Interviewer: A valine sits on a helix near the start of our target, a non-specific lipid-transfer protein from Amborella trichopoda, and faces a nanobody binder.

The target sequence is MENIGPCVNYLVIKNGTGTPSTDCCTGVKNLKGMANTTENRRAICNCLENEAAKIPQIDPQAVKMLPEKCRVTLGFPISLNTTCSSIQ

The starting nanobody is QVQLVESGGGVVQAGGSLRLSCAASGSFDRIILMAWYRQAPGNVRRLVAAIDFEDGATNYEDSVRGRFTISRDNAENTVSLQMNSLKPEDTAIYYCNVYAYNPARSKFIISWGQGTQVTVSS

The two are predicted to dock like this:
Amino acid sequence: MENIGPCVNYLVIKNGTGTPSTDCCTGVKNLKGMANTTENRRAICNCLENEAAKIPQIDPQAVKMLPEKCRVTLGFPISLNTTCSSIQ
Amino acid sequence: QVQLVESGGGVVQAGGSLRLSCAASGSFDRIILMAWYRQAPGNVRRLVAAIDFEDGATNYEDSVRGRFTISRDNAENTVSLQMNSLKPEDTAIYYCNVYAYNPARSKFIISWGQGTQVTVSS
């Protein structure tokens, strides 16, 4: 989860508009590199859901659009409502 | 560890003003953002205003836009909320929130204040 900590400004201040910071998008790219097995993708999903519970009223659409805003193709969705065990 | 000290709450008549203040201290290199949230009885905690501590960008809940102003003091690690034209609907416990970074641990720290009561009487 430390990889996307820099995204908090984008998620809370910008409410999902505009462009995420360079540090935020570097973190998203690092998640892509870590998501090389089904086990790792599910672990990332669970970690994201646990961290999202700590931020009141985060916009789920802003989280979902984050890879696109950073020009990163993850190959799996990131969403606050994803059932992590269903991820391939 | 980050400690937050909130001040400035109280009781005020509708149409009045209050200024909340929150100072952060502890083991961190820099603050990323600070925010004020509020919680009325029976409701969830909701964002009131947030400010980026580096560039000063802000976000406000629609119901307070134009009435509340969030500001920062980077030298004192302090966020303030100027609340003007207060309404009974603004009655809530107001919580200070901080996101800070400790580079020695590559760790983001999230901390909350204990809350300060704001009561707006008609």

How do the two meet?

Designer: That valine is the target's V8, and the binder's L33 and Y99 both rest against it. Nearby, binder D52 hydrogen-bonds to target N9, and binder N59 to the backbone of target V12. F108, in CDR3, covers target G5 and P6, while framework residues meet the target loop at P56 and Q57. Numbering is sequential along each chain, with no antibody scheme. Every structure and binding effect here is a computed prediction, not a measurement.

Interviewer: With that nanobody as the template, what does I32→E + N59→V do?

Designer: Predicted affinity is lower, and the variant has no reliable docked position. In CDR2, valine cannot make N59's side-chain hydrogen bond to target V12. In CDR1, glutamate brings a charge near the target's nonpolar V8. Either could be responsible.

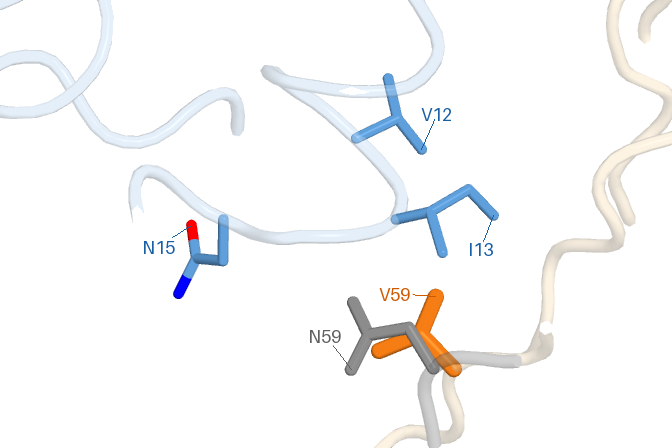
N59→V beside target V12, I13 and N15, with the old side chain gray, the new one orange and target residues blue. The close-ups each come from a single predicted structure, whose polar contacts are dashed; the text follows the consensus of the predictions, so the two can differ.

Interviewer: And D52→N, in CDR2?

Designer: The predicted effect is neutral, so the template keeps D52. Asparagine still hydrogen-bonds to target N9, suggesting that this contact needs a polar partner but not a charge. Binder F108 loses a backbone hydrogen bond to target E2, at no evident net cost.

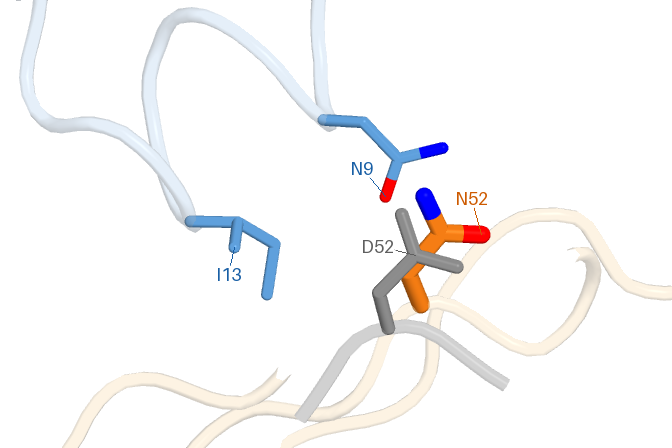
D52→N with target N9 and I13.

Interviewer: What about I32→Y + L33→V + S106→K?

Designer: This variant is predicted to bind more tightly and becomes the template. In CDR1, I32 only grazed the target, whereas tyrosine lies against its P6 and V8. The smaller V33 keeps target V8 and I13 but gives up N9 and V12. K106, in CDR3, makes only glancing contact. Binder F108 gains target V8 while losing P6 and its bond to E2. Better coverage of the nonpolar helix face may explain the gain, but no edit can take sole credit.

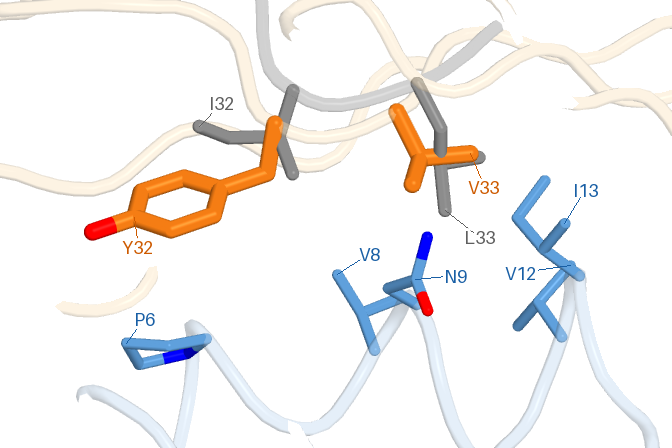
L33→V + I32→Y against target P6, V8, N9, V12 and I13.

Interviewer: How does K106→S + F108→I fare in CDR3?

Designer: It is predicted to bind more weakly. Isoleucine keeps target G5 but loses the ring's contact with V8, although binder Y99 picks up target V12. Position 106 has little contact with either side chain, so I suspect the missing ring.

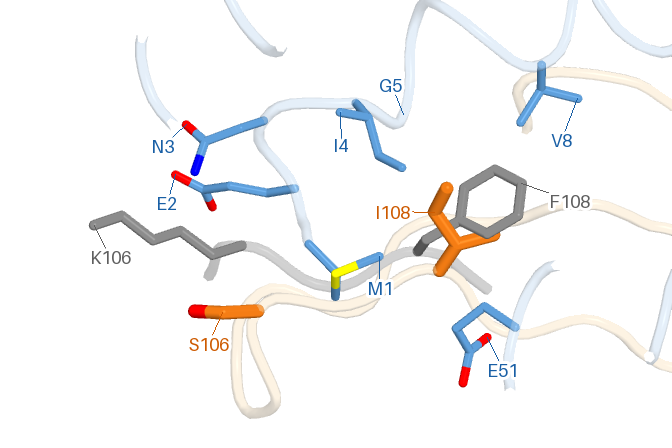
F108→I + K106→S near target E2, N3, G5 and V8.

Interviewer: Take A57→P + Y99→S + F108→P.

Designer: The predicted effect is strongly negative, and no dependable complex emerges. CDR3 gives up the rings that covered target G5, V8 and I55, while prolines restrict the backbone of both CDR2 and CDR3. Lost contact and distorted loops are both plausible causes.

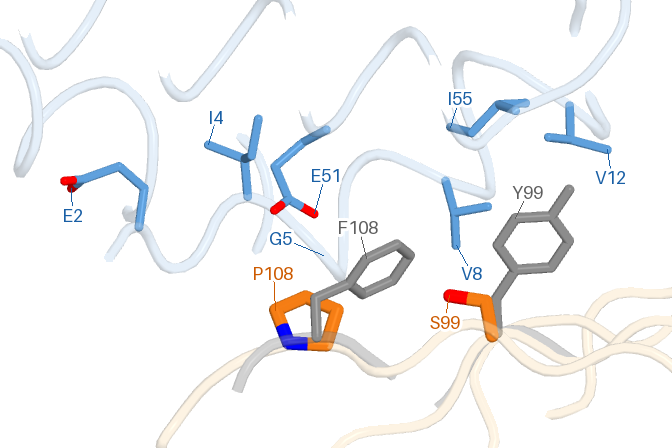
F108→P + Y99→S, laid onto the earlier design's pose, near target G5, V8 and I55.

Interviewer: What happens with Y101→D?

Designer: Predicted affinity is higher, and the edit joins the template. This CDR3 tyrosine only brushed target E2, and aspartate has no lasting contact at all. Binder F108 gains target I4, while binder Y32 loses target V8. The loop may settle better without the bulky ring, but the contacts offer no clear explanation.

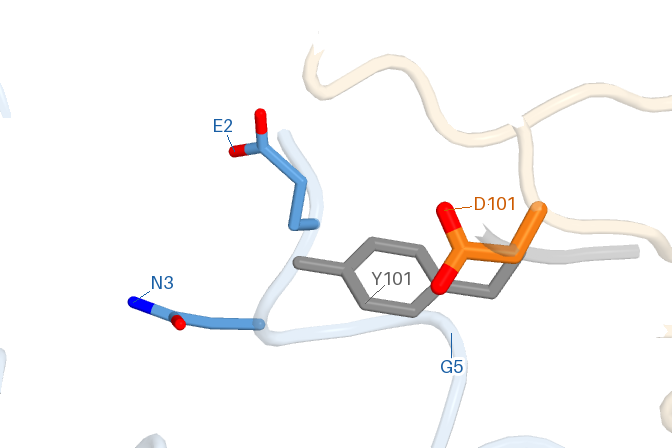
Y101→D near target E2, N3 and G5.

Interviewer: And D52→H + K107→R?

Designer: The pair lowers predicted affinity. Histidine leans against target N9 and I13 but lacks the hydrogen bond to N9 that both aspartate and asparagine make. Position 107, in CDR3, stays clear of the target with either residue, so the missing bond is the likelier cause.

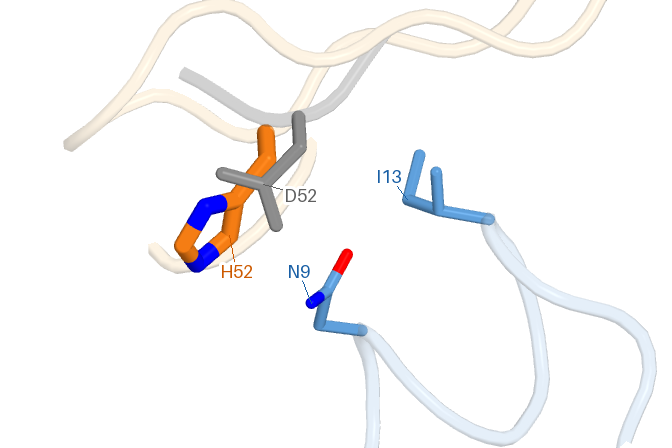
D52→H with target N9 and I13.

Interviewer: What comes of Y32→N + N59→Y?

Designer: The variant is predicted to bind far more weakly, and its placement is uncertain. Binder Y32 was covering target G5 and P6, which a small amide would do poorly. At binder position 59, a large ring replaces the amide bonded to the backbone of target V12. The two effects cannot be separated.

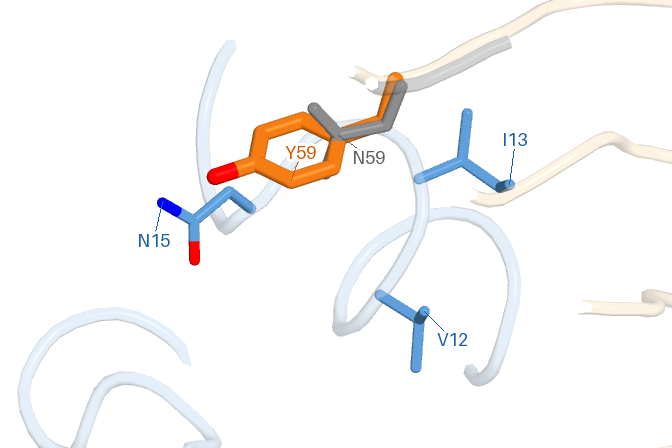
N59→Y beside target V12, I13 and N15.

Interviewer: How about T58→F + I110→A?

Designer: Here the predicted effect is positive, and both edits enter the template. Position 58, in CDR2, only skims target I13 before and after. In CDR3, alanine keeps target K54 but lets go of I55. Meanwhile, binder F108 gains contact with target N3 and K54, including a backbone hydrogen bond to K54. Trimming position 110 may let the loop sit closer, though a contribution from F58 remains possible.

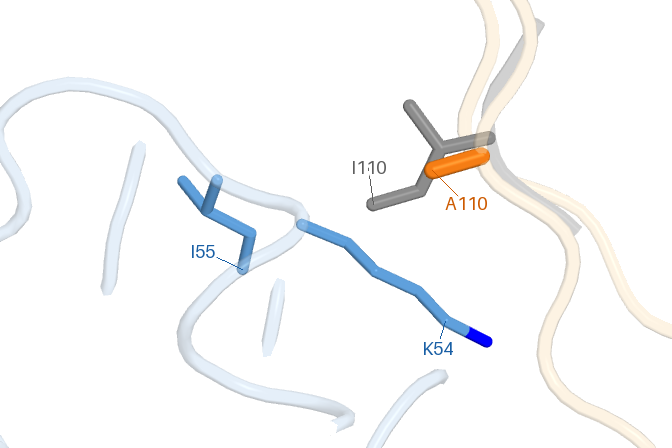
I110→A beside target K54 and I55.

Interviewer: What does A57→G + D101→E do?

Designer: It raises predicted affinity, giving a new template. Binder D101 had come to graze target N3, and glutamate, one carbon longer, hydrogen-bonds to it. Glycine has little contact itself, but elsewhere in CDR2, D52 gains target I13 and D55 gains a hydrogen bond to target N9. Added reach, a more pliable CDR2 or both could account for the result.

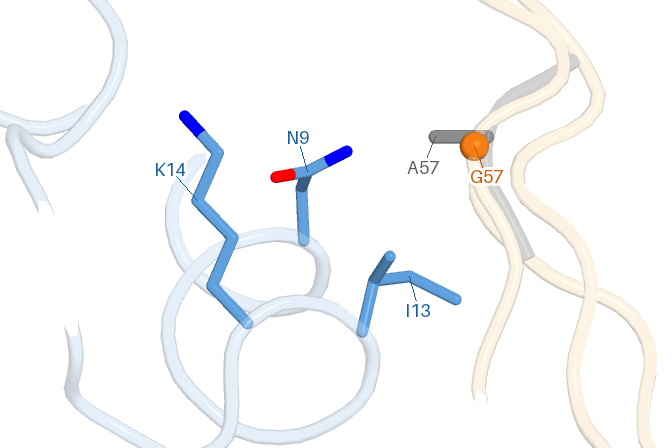
A57→G near target N9, I13 and K14.

Interviewer: And A50→D?

Designer: Predicted affinity is much lower, with no trustworthy binding arrangement. This CDR2 alanine sits just off target V12 and I13. Aspartate probably forces a larger, charged group into a nonpolar space, where it would shed water without finding a partner.

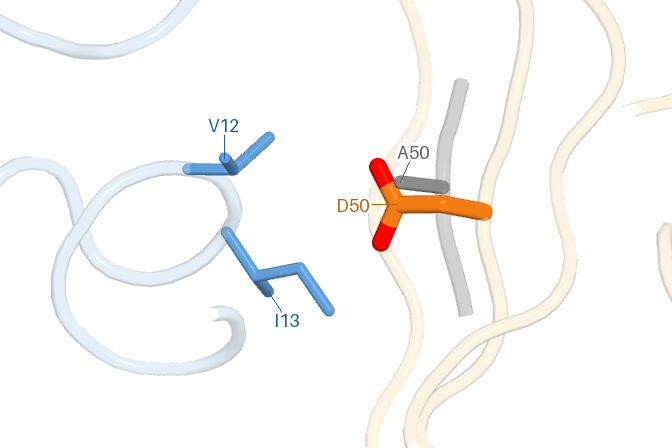
A50→D facing target V12 and I13.

Interviewer: What about A50→I + D52→T + F108→D?

Designer: That combination is predicted to bind much more weakly and finds no convincing position either. Isoleucine may crowd target V12 and I13, and threonine may fall short of N9. Aspartate replaces a ring that by now spans target N3, I4, G5, V8, K54 and I55. Any of these could do the damage.

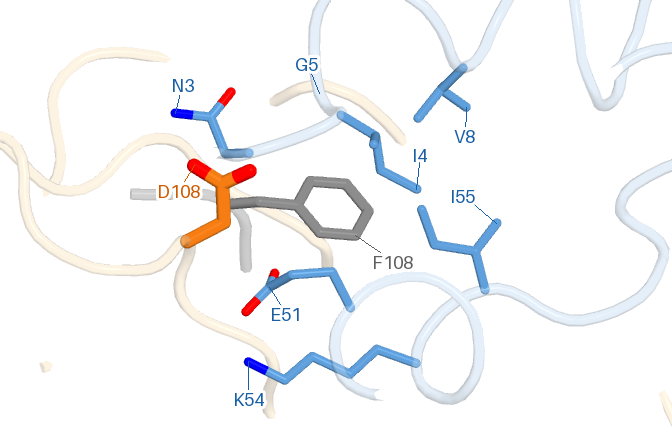
F108→D among target N3, I4, G5, V8, K54 and I55.

Interviewer: How does D55→N + Y99→I turn out?

Designer: There is a large negative effect on predicted binding. Isoleucine still touches target V8 and I55, but binder N55 fails to keep the hydrogen bond to target N9. The binder also loses R30's salt bridge to target D23, K106's backbone bond to target N3 and F108's contact with target I4. New contacts appear, including a bond from binder Y37 to the backbone of target P56, but apparently do not compensate. The whole interface may shift, and either edit could cause that.

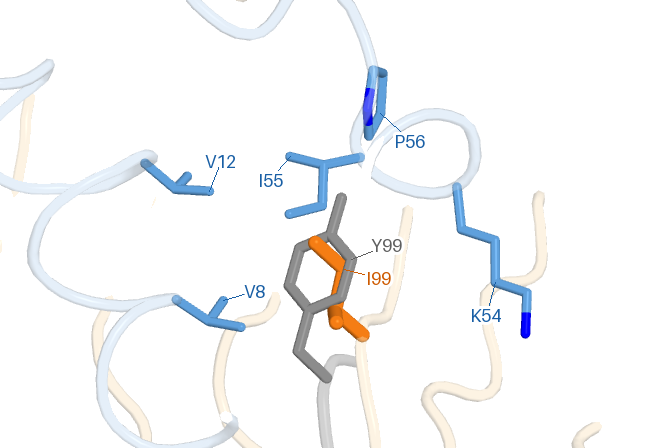
Y99→I near target V8, V12, K54, I55 and P56.

Interviewer: And Y32→H?

Designer: Predicted affinity drops. Histidine lies against target G5 and P6 just as tyrosine does, so local contacts do not explain it. Farther away, framework R45 loses its backbone bond to target Q57, and binder F108 picks up target E51. Perhaps the smaller, more polar ring covers the proline less well.

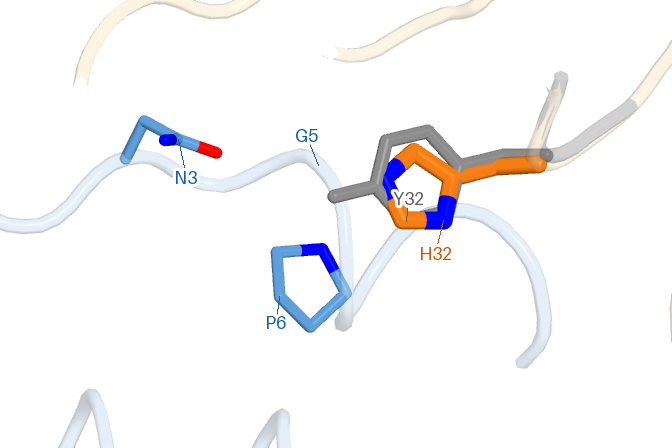
Y32→H with target N3, G5 and P6.

Interviewer: What is the result of D55→P + F108→R?

Designer: The variant is predicted to bind far more weakly, with no credible docking. Proline cannot make binder D55's hydrogen bond to target N9. Arginine puts a positive charge on a largely nonpolar patch beside the target's own positive K54. Both look unfavorable.

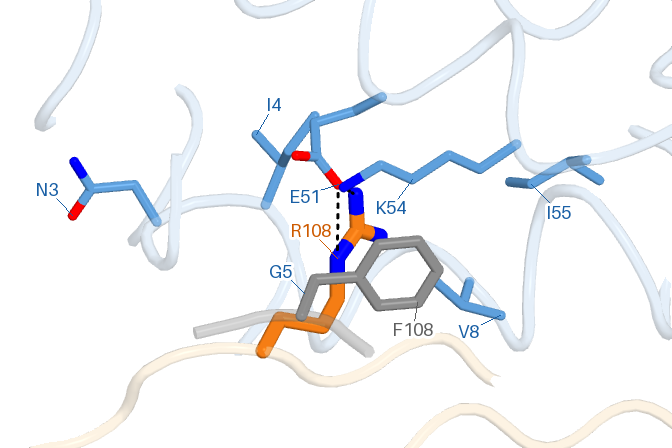
F108→R among target I4, G5, V8, E51, K54 and I55.

Interviewer: Consider D55→T + Y99→Q + F108→L.

Designer: Predicted affinity falls steeply. Binder Q99 keeps target V8 and I55 and adds a hydrogen bond to the backbone of K54. Binder L108 adds a backbone bond to target E51, but no longer covers N3, I4 or G5, and binder T55 loses target N9. The new bonds seem a poor trade for two aromatic rings and the bond to N9.

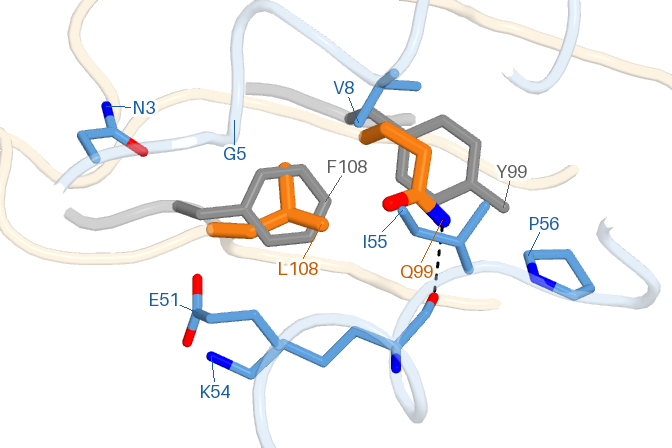
F108→L + Y99→Q near target G5, V8, E51, K54 and I55.

Interviewer: What about F108→G alone?

Designer: The predicted effect is sharply negative. Glycine keeps the backbone hydrogen bond to target K54, but all the ring's contacts vanish, along with binder K106's bond to target N3. This isolates position 108, and suggests that its side chain both covers the target and steadies CDR3.

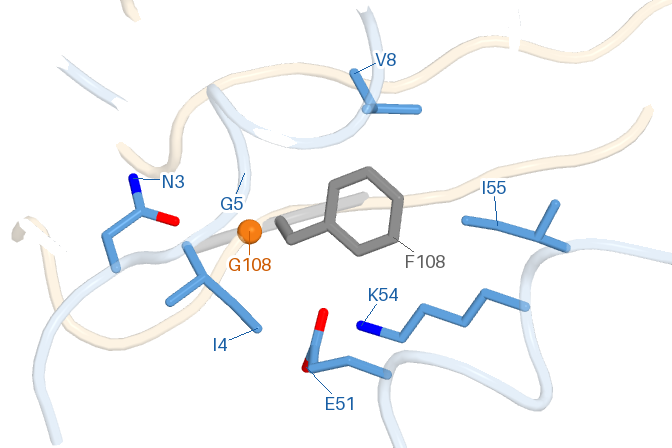
F108→G among target N3, I4, G5, V8, K54 and I55.

Interviewer: And Y99→W + F108→M?

Designer: Predicted affinity is far lower. Tryptophan keeps target V8 and I55 and adds K54, while methionine touches only G5 and P6. The binder also loses its salt bridge to target D23, R45's bond to target Q57 and D52's contact with target I13. The larger ring may displace position 108, or methionine may simply fit poorly.

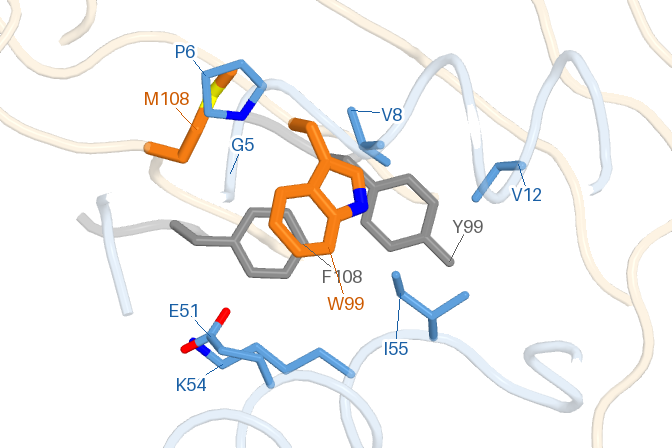
F108→M + Y99→W near target G5, P6, V8, K54 and I55.

Interviewer: Which design comes out best overall?

Designer: The template formed by A57→G + D101→E. Relative to the start, it carries I32→Y + L33→V + A57→G + T58→F + Y101→E + S106→K + I110→A. It is predicted to bind far more tightly, and its modelled interface is confident.

Its sequence is QVQLVESGGGVVQAGGSLRLSCAASGSFDRIYVMAWYRQAPGNVRRLVAAIDFEDGGFNYEDSVRGRFTISRDNAENTVSLQMNSLKPEDTAIYYCNVYAENPARKKFIASWGQGTQVTVSS

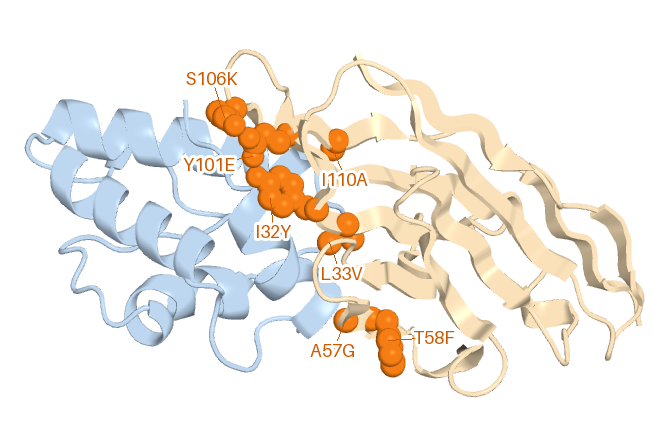
The final complex, with the target pale blue, the binder pale orange and side chains that differ from the start as orange spheres.

Interviewer: So what does this target want from a binder?

Designer: The predictions favor aromatic cover for the target's nonpolar surface. Binder F108 spans the stretch from I4 to V8 and reaches K54 and I55, while binder Y32 covers G5 and P6. Binder Y99 and V33 also meet target V8, though neither is tested alone.

Around that core, they favor well-placed polar groups: aspartate or asparagine at binder position 52 for target N9 and, on evidence from combined edits, D55 for N9, N59 for the backbone of V12 and E101 for N3. Binder R30 pairs with target D23, and the framework holds the target's P56 and Q57. Small residues appear to suit binder positions 50, 57 and 110.

They argue against putting aspartate at position 50 beside the target's V12 and I13, removing the ring at 108, or giving up aromatic contact merely to add hydrogen bonds.